# Reshaping a nanobody against a bacterial PDZ domain-containing protein

Target, a PDZ domain-containing protein from Alphaproteobacteria: MAPPGGAPAPVSAAAPAAAAPTGPVVDPKRLMAQASLRPRMDGLRIKGFTLAARGDGAALRAAGLQSGDVILAVNGAELNSLQGLSQLSGELSGSSAAEIRFERNGQVQTTTIRTGP

Starting nanobody: DVQLVESGGGLVQAGGSLRVSCAASGRIPSSYRTGWFRQAPGKEREFVAAILLSFGIPYYADSVKGRFTISRDSAKNTVYLQMNSLKPEDTAVYYCAAGEENVDVENGDYSGIDYWGQGTQVTVSS

A model of the two together, with the target as the first chain:
């Protein structure tokens, strides 16, 4: 008999584990000190937080972020309330790496921030 | 507990201006919005304006955009609604309200409003 109907095309990826971070370790305290976050509004709803750099922005650039980015999620948790600021801070401080989903120039992108060894 | 106390209502001629205030008698969480609803006789209560207390970001119903301005004074725990170019159809009881930032008033969902004031009458004569 011929091989069983070989429907190939497995879309095999489970939601990928965040790739091991390859960039420099970023101090979460310095990163938060260099980040000014203001809610982006859609009517009365918060849909992310717009980032503006303070100071020289070196920690932000090391994290792959820049002024104008809209931070949408951290480690899969959507930032859709003012509690999102605490969620972001907690994930950055409590993990050796954090996956940030953000919008830049209308395009959704992801960066992984390495925050510990 | 928090109580919201409105003041500043009254009678005003069409085209005139009026400022209403909402003072809170306790701490409203900074994650809350404080805002205004109004109810004319025989009509359902409708959203007017709100301000996100922590960032001072306002939002207005289409019917009042450009005529009304909401603002806050965090030191006085007070929110203001400046109403300009008033029309007879603005006649209503104006209620101060405060609730979670996720209140979905544009879809008619007022369930997240934790505090309501007693209301202040605004009457606009023709």
């Amino acid at each position: 008999m011929a091989p069983p109907g070989g429907a190939p095309a497995p879309v095999s990826a489970a939601a990928p584990a965040a790739a091991a971070p390859t960039g420099p370790v970023v101090d979460p305290k310095r990163l938060m000190a260099q980040a000014s976050l203001r809610p982006r509004m859609d009517g009365l709803r918060i849909k992310g937080f717009t980032l503006a750099a303070r100071g020289d922005g070196a920690a932000l650039r090391a994290a792959g972020l820049q002024s104008g980015d809209v931070i949408l999620a951290v480690n899969g948790a959507e930032l859709n309330s003012l509690q999102g600021l605490s969620q972001l801070s907690g994930e950055l401080s409590g993990s050796s790496a954090a996956e940030i989903r953000f919008e830049r120039n209308g395009q959704v992108q992801t960066t992984t921030i390495r925050t510990g060894p | 507990d928090v109580q919201l106390v409105e003041s500043g209502g009254g009678l005003v001629q069409a085209g005139g201006s009026l400022r209403v205030s909402c003072a809170a008698s306790g701490r409203i969480p900074s994650s809350y919005r404080t805002g205004w609803f109004r109810q004319a006789p025989g009509k359902e209560r409708e959203f007017v304006a709100a301000i996100l207390l922590s960032f001072g970001i306002p939002y207005y119903a289409d019917s009042v955009k450009g005529r009304f301005t909401i603002s806050r004074d965090s030191a006085k725990n007070t929110v203001y609604l400046q109403m300009n170019s008033l029309k007879p159809e603005d006649t209503a009881v104006y209620y101060c309200a405060a609730g979670e930032e996720n209140v979905d008033v544009e879809n008619g969902d007022y369930s997240g409003i934790d505090y309501w004031g007693q209301g202040t009458q605004v009457t606009v004569s023709s």

The site combined a largely nonpolar patch, formed by the target's strand residues R38, P39 and M41 and helical L82, with a loop at target G43 and L44, followed by R45. CDR2 covered the patch and reached the loop, while CDR1 and CDR3 added polar contacts. Numbering is sequential along each chain.

All structures and binding effects here were computed, and none was tested experimentally. Each variant was built on and compared with the template, meaning the best design up to that point.

## The CDR2 face

The first variant combined S54E, F55M and E101P. S54 had grazed target L82, F55 had rested on target R38, P39 and L82, and E101 had lain against L82 while hydrogen-bonding to its backbone. Together they were predicted to diminish binding sharply, leaving no reliable pose. Methionine lacks the flat ring and proline cannot make glutamate's side-chain hydrogen bond, so either loss could have mattered.

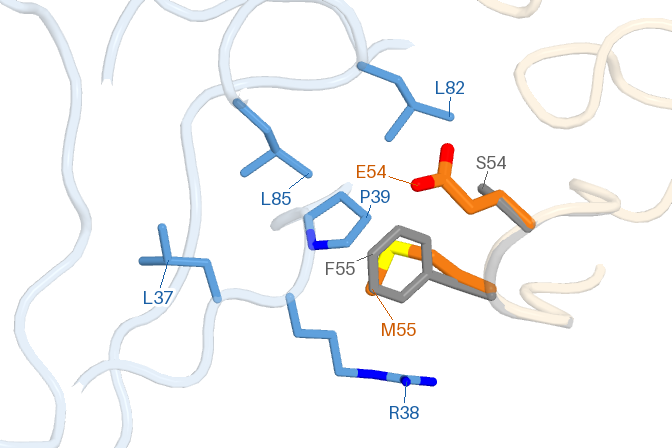
F55M and S54E are overlaid on the template pose, old side chains gray and new ones orange, with target residues including R38, P39 and L82 in blue. Here and below, any dashes link polar atoms that lie close in one sampled model; the text follows the consensus of the predictions, so the two can differ.

Next came L52P, Y59W and E106M. L52 had lightly touched target P39, M41 and L82, Y59 had covered target G43 and L44, and E106 had just reached L44. Predicted binding fell steeply, and the nanobody could not be placed with confidence. Proline may have distorted CDR2, or tryptophan may have fitted the target loop poorly.

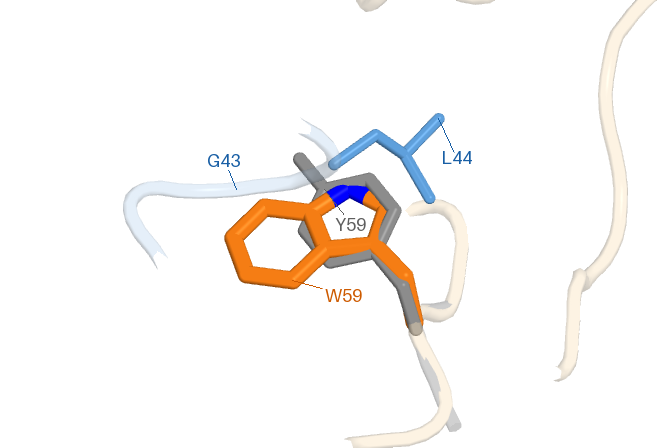
Y59W is laid onto the template pose beside target G43 and L44.

F55E, V105R and E106V replaced the ring on target R38, P39 and L82, along with two residues that brushed target L44. This set was predicted to diminish binding greatly and gave no dependable complex. Although glutamate could in principle pair with target R38, it was probably a poor partner for the neighboring proline and leucine.

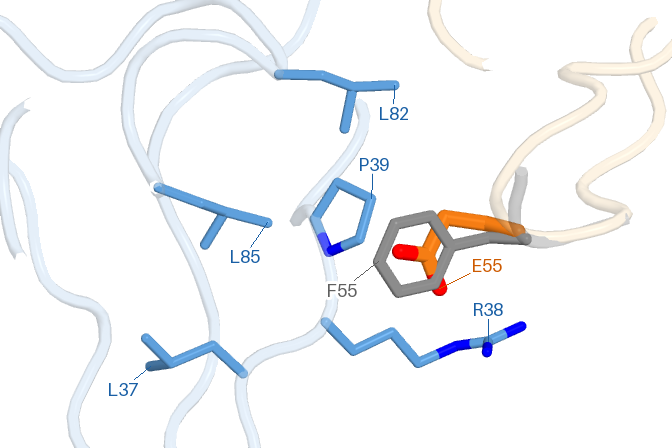
F55E appears on the template pose near target R38, P39 and L82.

Another variant carried S31T, R33D and I57V. S31 had skimmed target L82, R33 had contacted target L44 and hydrogen-bonded to its backbone, and I57 had sat against target R38, P39 and M41. Modeled binding was severely diminished, with no settled pose. A carboxylate beside target L44 may have been unfavorable, and valine may have fallen short of the patch.

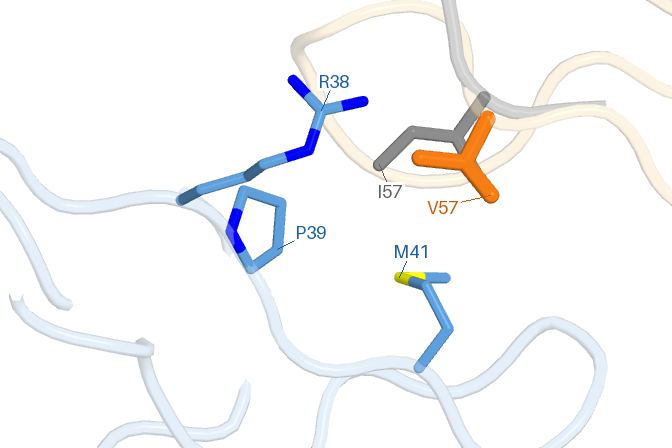
I57V is superimposed on the template pose against target R38, P39 and M41.

## CDR3 and its neighbors

L52V, E101D and V105A each shortened a side chain. E101 had bonded to the backbone of target L82, whereas L52 had only grazed the patch and V105 target L44. These conservative substitutions were predicted to diminish binding heavily, and no convincing pose emerged. Aspartate keeps the charge but may have lacked the reach for that hydrogen bond.

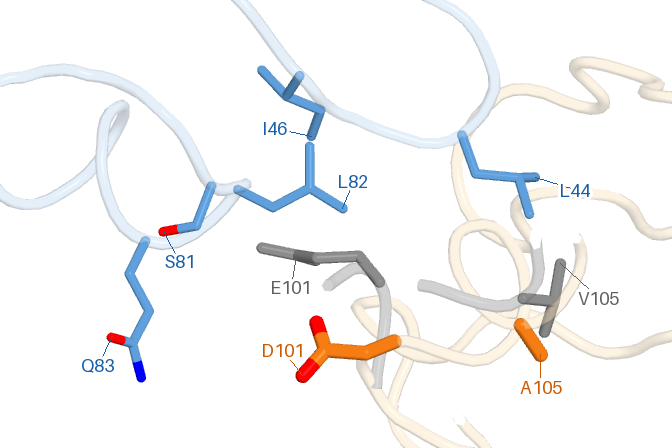
E101D and V105A are shown on the template pose with target L44, S81 and L82.

Y59W, E101R and N107F enlarged side chains instead. Y59 had lain on target G43 and L44, E101 had engaged target L82, and N107 had no consistent partner. The result was a large predicted loss of binding and an uncertain placement. Arginine donates hydrogen bonds where glutamate accepts them, so it probably could not serve the same backbone group.

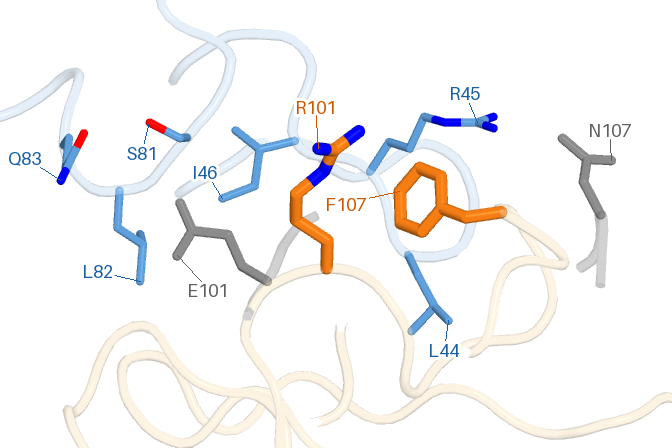
E101R and N107F are overlaid on the template pose near target L44, R45 and L82.

With I57V, Y59L and E106M, the affected contacts were those of I57 with target R38, P39 and M41, Y59 with the target loop, and E106, faintly, with target L44. Computed binding dropped drastically, without a trustworthy pose. All the replacements were nonpolar, suggesting that hydrophobicity alone was not enough.

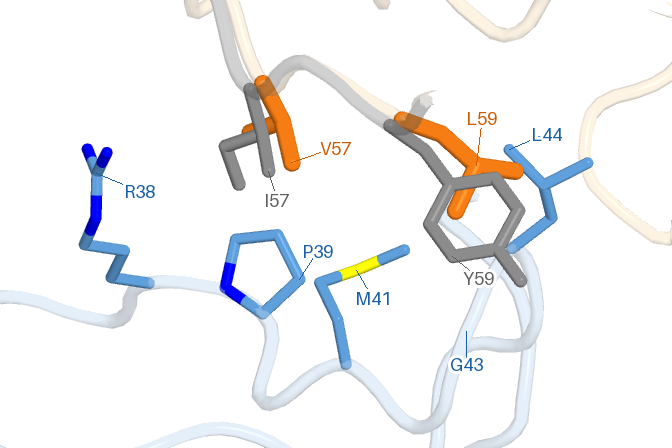
I57V and Y59L sit on the template pose alongside target P39, M41, G43 and L44.

S30R, E101K and D104N made the nanobody more positive. S30 had no regular contact, E101 had bonded to target L82, and D104 had formed a salt bridge with target R45. The combination was predicted to diminish binding strongly, and no clear pose remained. Added positive charge plausibly suited this arginine-bearing site badly, though losing E101 might have been enough.

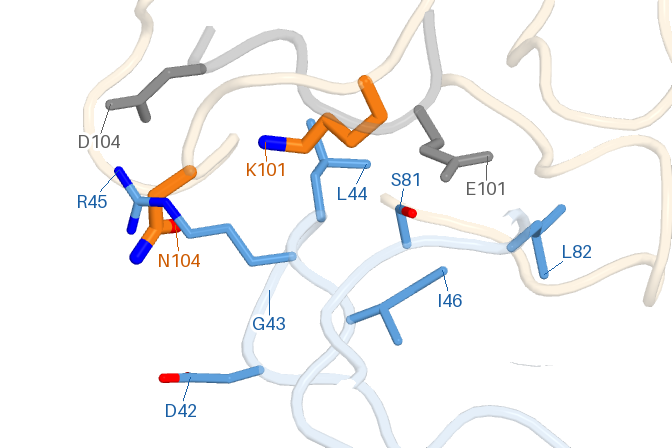
E101K and D104N are placed on the template pose near target R45, S81 and L82.

R33K, F55N and I57F altered the residue bonded to target L44 and both residues lying over target R38 and P39. Binding was predicted to be much diminished, with the complex poorly defined. Asparagine would offer little nonpolar surface at 55, and a ring at 57 apparently could not compensate.

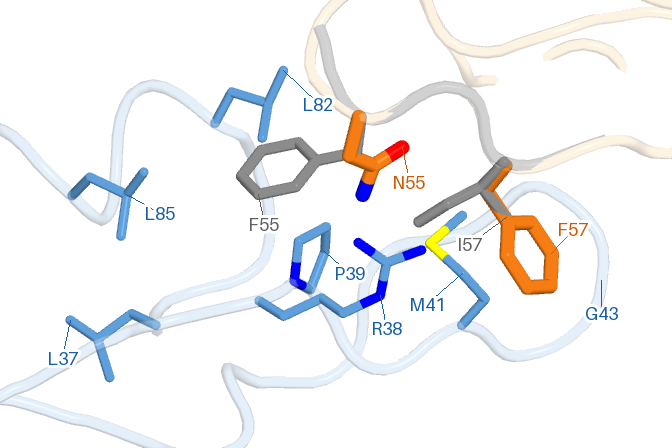
F55N and I57F are laid onto the template pose by target R38, P39, M41 and L82.

## The loop bases and the central patch

T34M, G99W and N107S changed three residues that had no lasting contact with the target. This variant was predicted to boost binding and became the template. The new residues made no steady contacts either, but E106 now rested against target L44. Contacts alone did not explain the gain. The larger side chains at 34 and 99 may have supported the loops, although no single substitution could be credited.

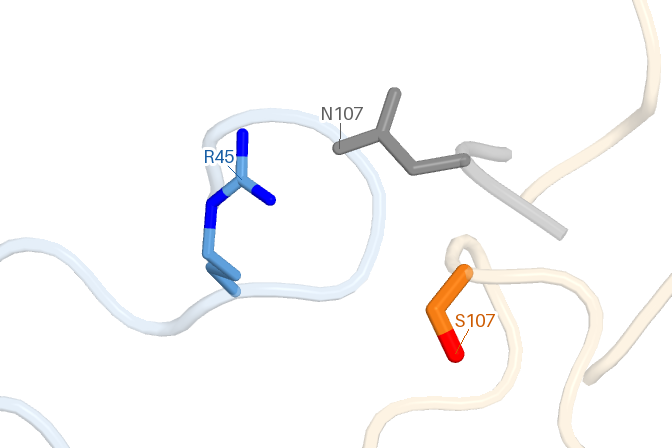
N107S is shown with target R45.

On this template came S54Y, F55I and E101I. S54 had brushed target L82, F55 had covered target R38, P39 and L82, and E101 had contacted target S81 and L82 while keeping its backbone bond. Predicted binding diminished steeply, and no credible pose was found. Isoleucine offers neither a flat face nor a hydrogen-bond acceptor, which probably hurt at 55 and 101, respectively.

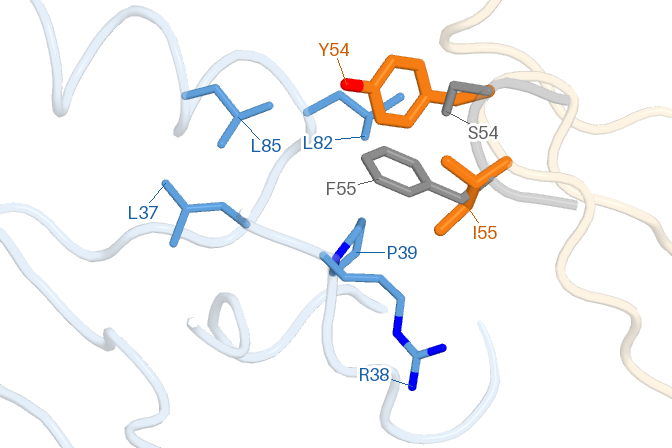
F55I and S54Y appear with target R38, P39, L82 and L85.

F55W, Y59F and E106S followed. F55 had occupied the patch, Y59 had covered the target loop, and E106 had both touched target L44 and bonded to its backbone. The variant was predicted to diminish binding, though less severely than the earlier losses. W55 kept the old contacts and added target L85, and F59 still lay on target G43 and L44, but S106 only grazed target R45. Retaining the rings may have preserved the pose, while the lost hydrogen bond was a likely cost.

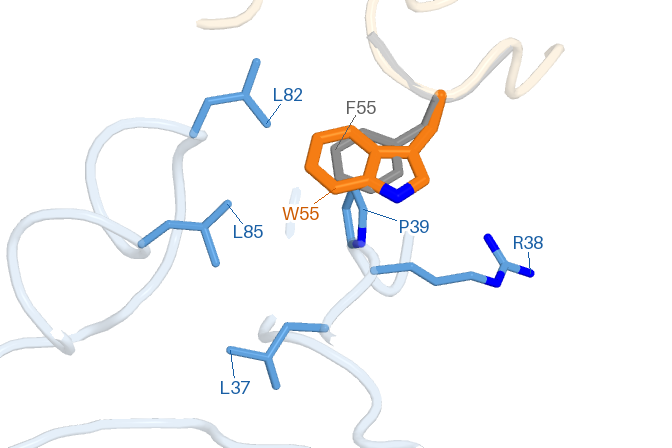
F55W is shown among target L37, R38, P39, L82 and L85.

L52S, F55Y and I57V were confined to CDR2. L52 had leaned on target L82, F55 on target R38, P39 and L82, and I57 on target R38, P39 and M41. A major decline in binding was predicted, with no reliable placement. Trimming two aliphatic residues and adding hydroxyls probably left the patch poorly covered, despite the ring at 55.

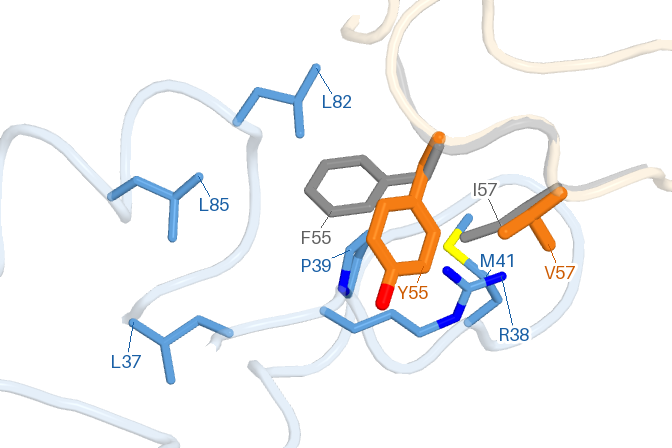
F55Y and I57V are superimposed on the template pose near target R38, P39, M41 and L82.

## Around target M41 and L44

In the variant with S31N, R33I and N102G, the old S31 had skimmed target L82, R33 had held target L44 through packing and a backbone hydrogen bond, and N102 had no steady partner. These substitutions were predicted to boost binding, and all were carried forward. N31 still skimmed target L82 and G102 lightly touched target R45. I33 stayed against target L44 without the bond, and A50 joined it there. A more nonpolar surround for that leucine may have outweighed the lost bond, though glycine could also have let CDR3 adjust.

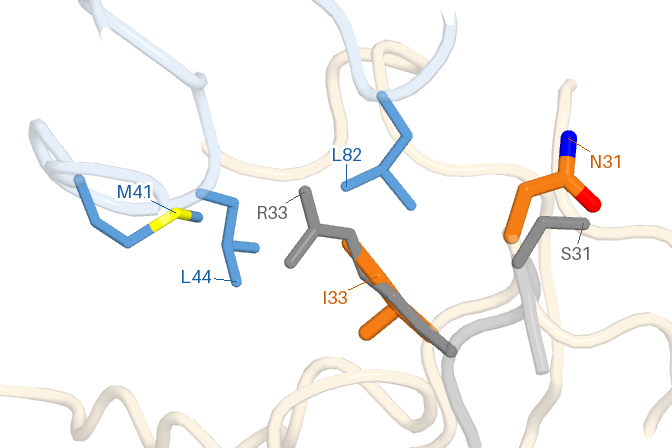
R33I and S31N are shown with target M41, L44 and L82.

L52W, F55E and E106V were then made on the updated template. L52 had contacted target M41 and L82, F55 had covered target R38, P39 and L82, and E106 had bonded to the backbone of target L44. Modeled binding was greatly diminished, and the pose became uncertain. Crowding at 52, a charge on the patch and the missing hydrogen bond were all plausible causes.

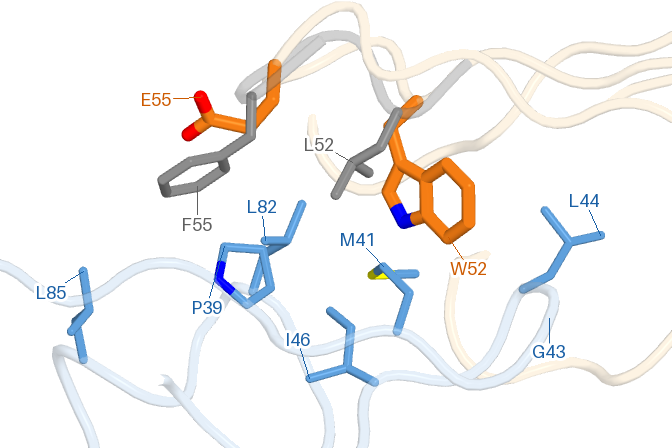
L52W and F55E are overlaid on the template pose beside target P39, M41 and L82.

A50P, I57M and D104Y replaced an alanine against target L44, an isoleucine on target R38, P39 and M41, and an aspartate that by now only brushed target R45. They were predicted to diminish binding sharply. P50 still met target L44, but M57 merely grazed the patch, as Y104 did target R45. L52 gained contact with target P39, Y59 with target M41 and W99 with target L44. However, I33 and Y59 lost their packing against that leucine, and E106 lost its backbone bond. Proline or the flexible methionine may have shifted the fit around the target loop.

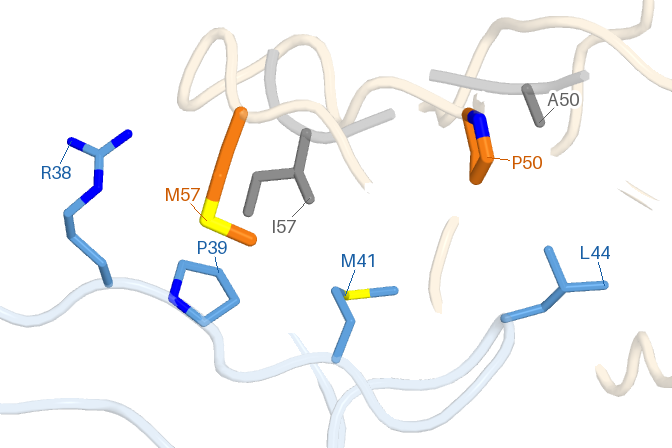
I57M and A50P appear with target R38, P39, M41 and L44.

## The whole interface

The best design carried S31N, R33I, T34M, G99W, N102G and N107S, which together were predicted to boost binding greatly over the start, with a confidently modeled interface.

Final nanobody: DVQLVESGGGLVQAGGSLRVSCAASGRIPSNYIMGWFRQAPGKEREFVAAILLSFGIPYYADSVKGRFTISRDSAKNTVYLQMNSLKPEDTAVYYCAAWEEGVDVESGDYSGIDYWGQGTQVTVSS

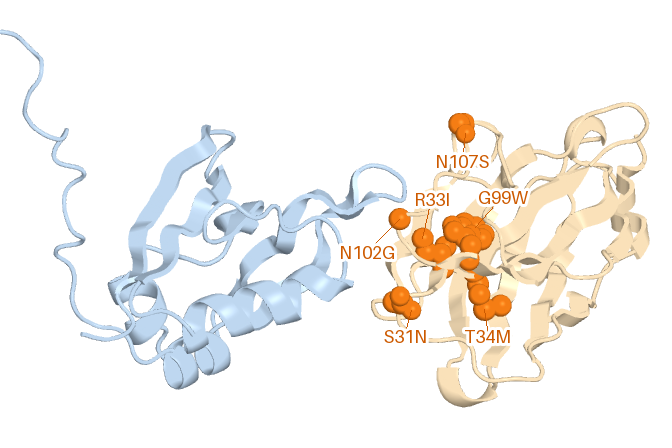
The final complex shows the target in pale blue and the nanobody in pale orange, with side chains that differ from the start as orange spheres.

The predictions favored a close nonpolar fit over target R38, P39, M41 and L82, supplied by an aromatic F55 and the branched aliphatic L52 and I57. They also favored surrounding target L44 with I33, framework F47, a small A50 and an aromatic Y59. Glutamates at 101 and 106 provided long-reaching hydrogen bonds to the backbones of target L82 and L44, respectively, while the starting R33 hydrogen bond and D104 salt bridge were dispensable.

Because substitutions always came in groups, these preferences remain inferences. Both predicted gains left L52, F55, I57, Y59, E101 and E106 intact and changed residues around them. The predictions argued against polar or shortened side chains over the patch, prolines at contact positions, added positive charge in CDR3, and replacing either backbone-binding glutamate.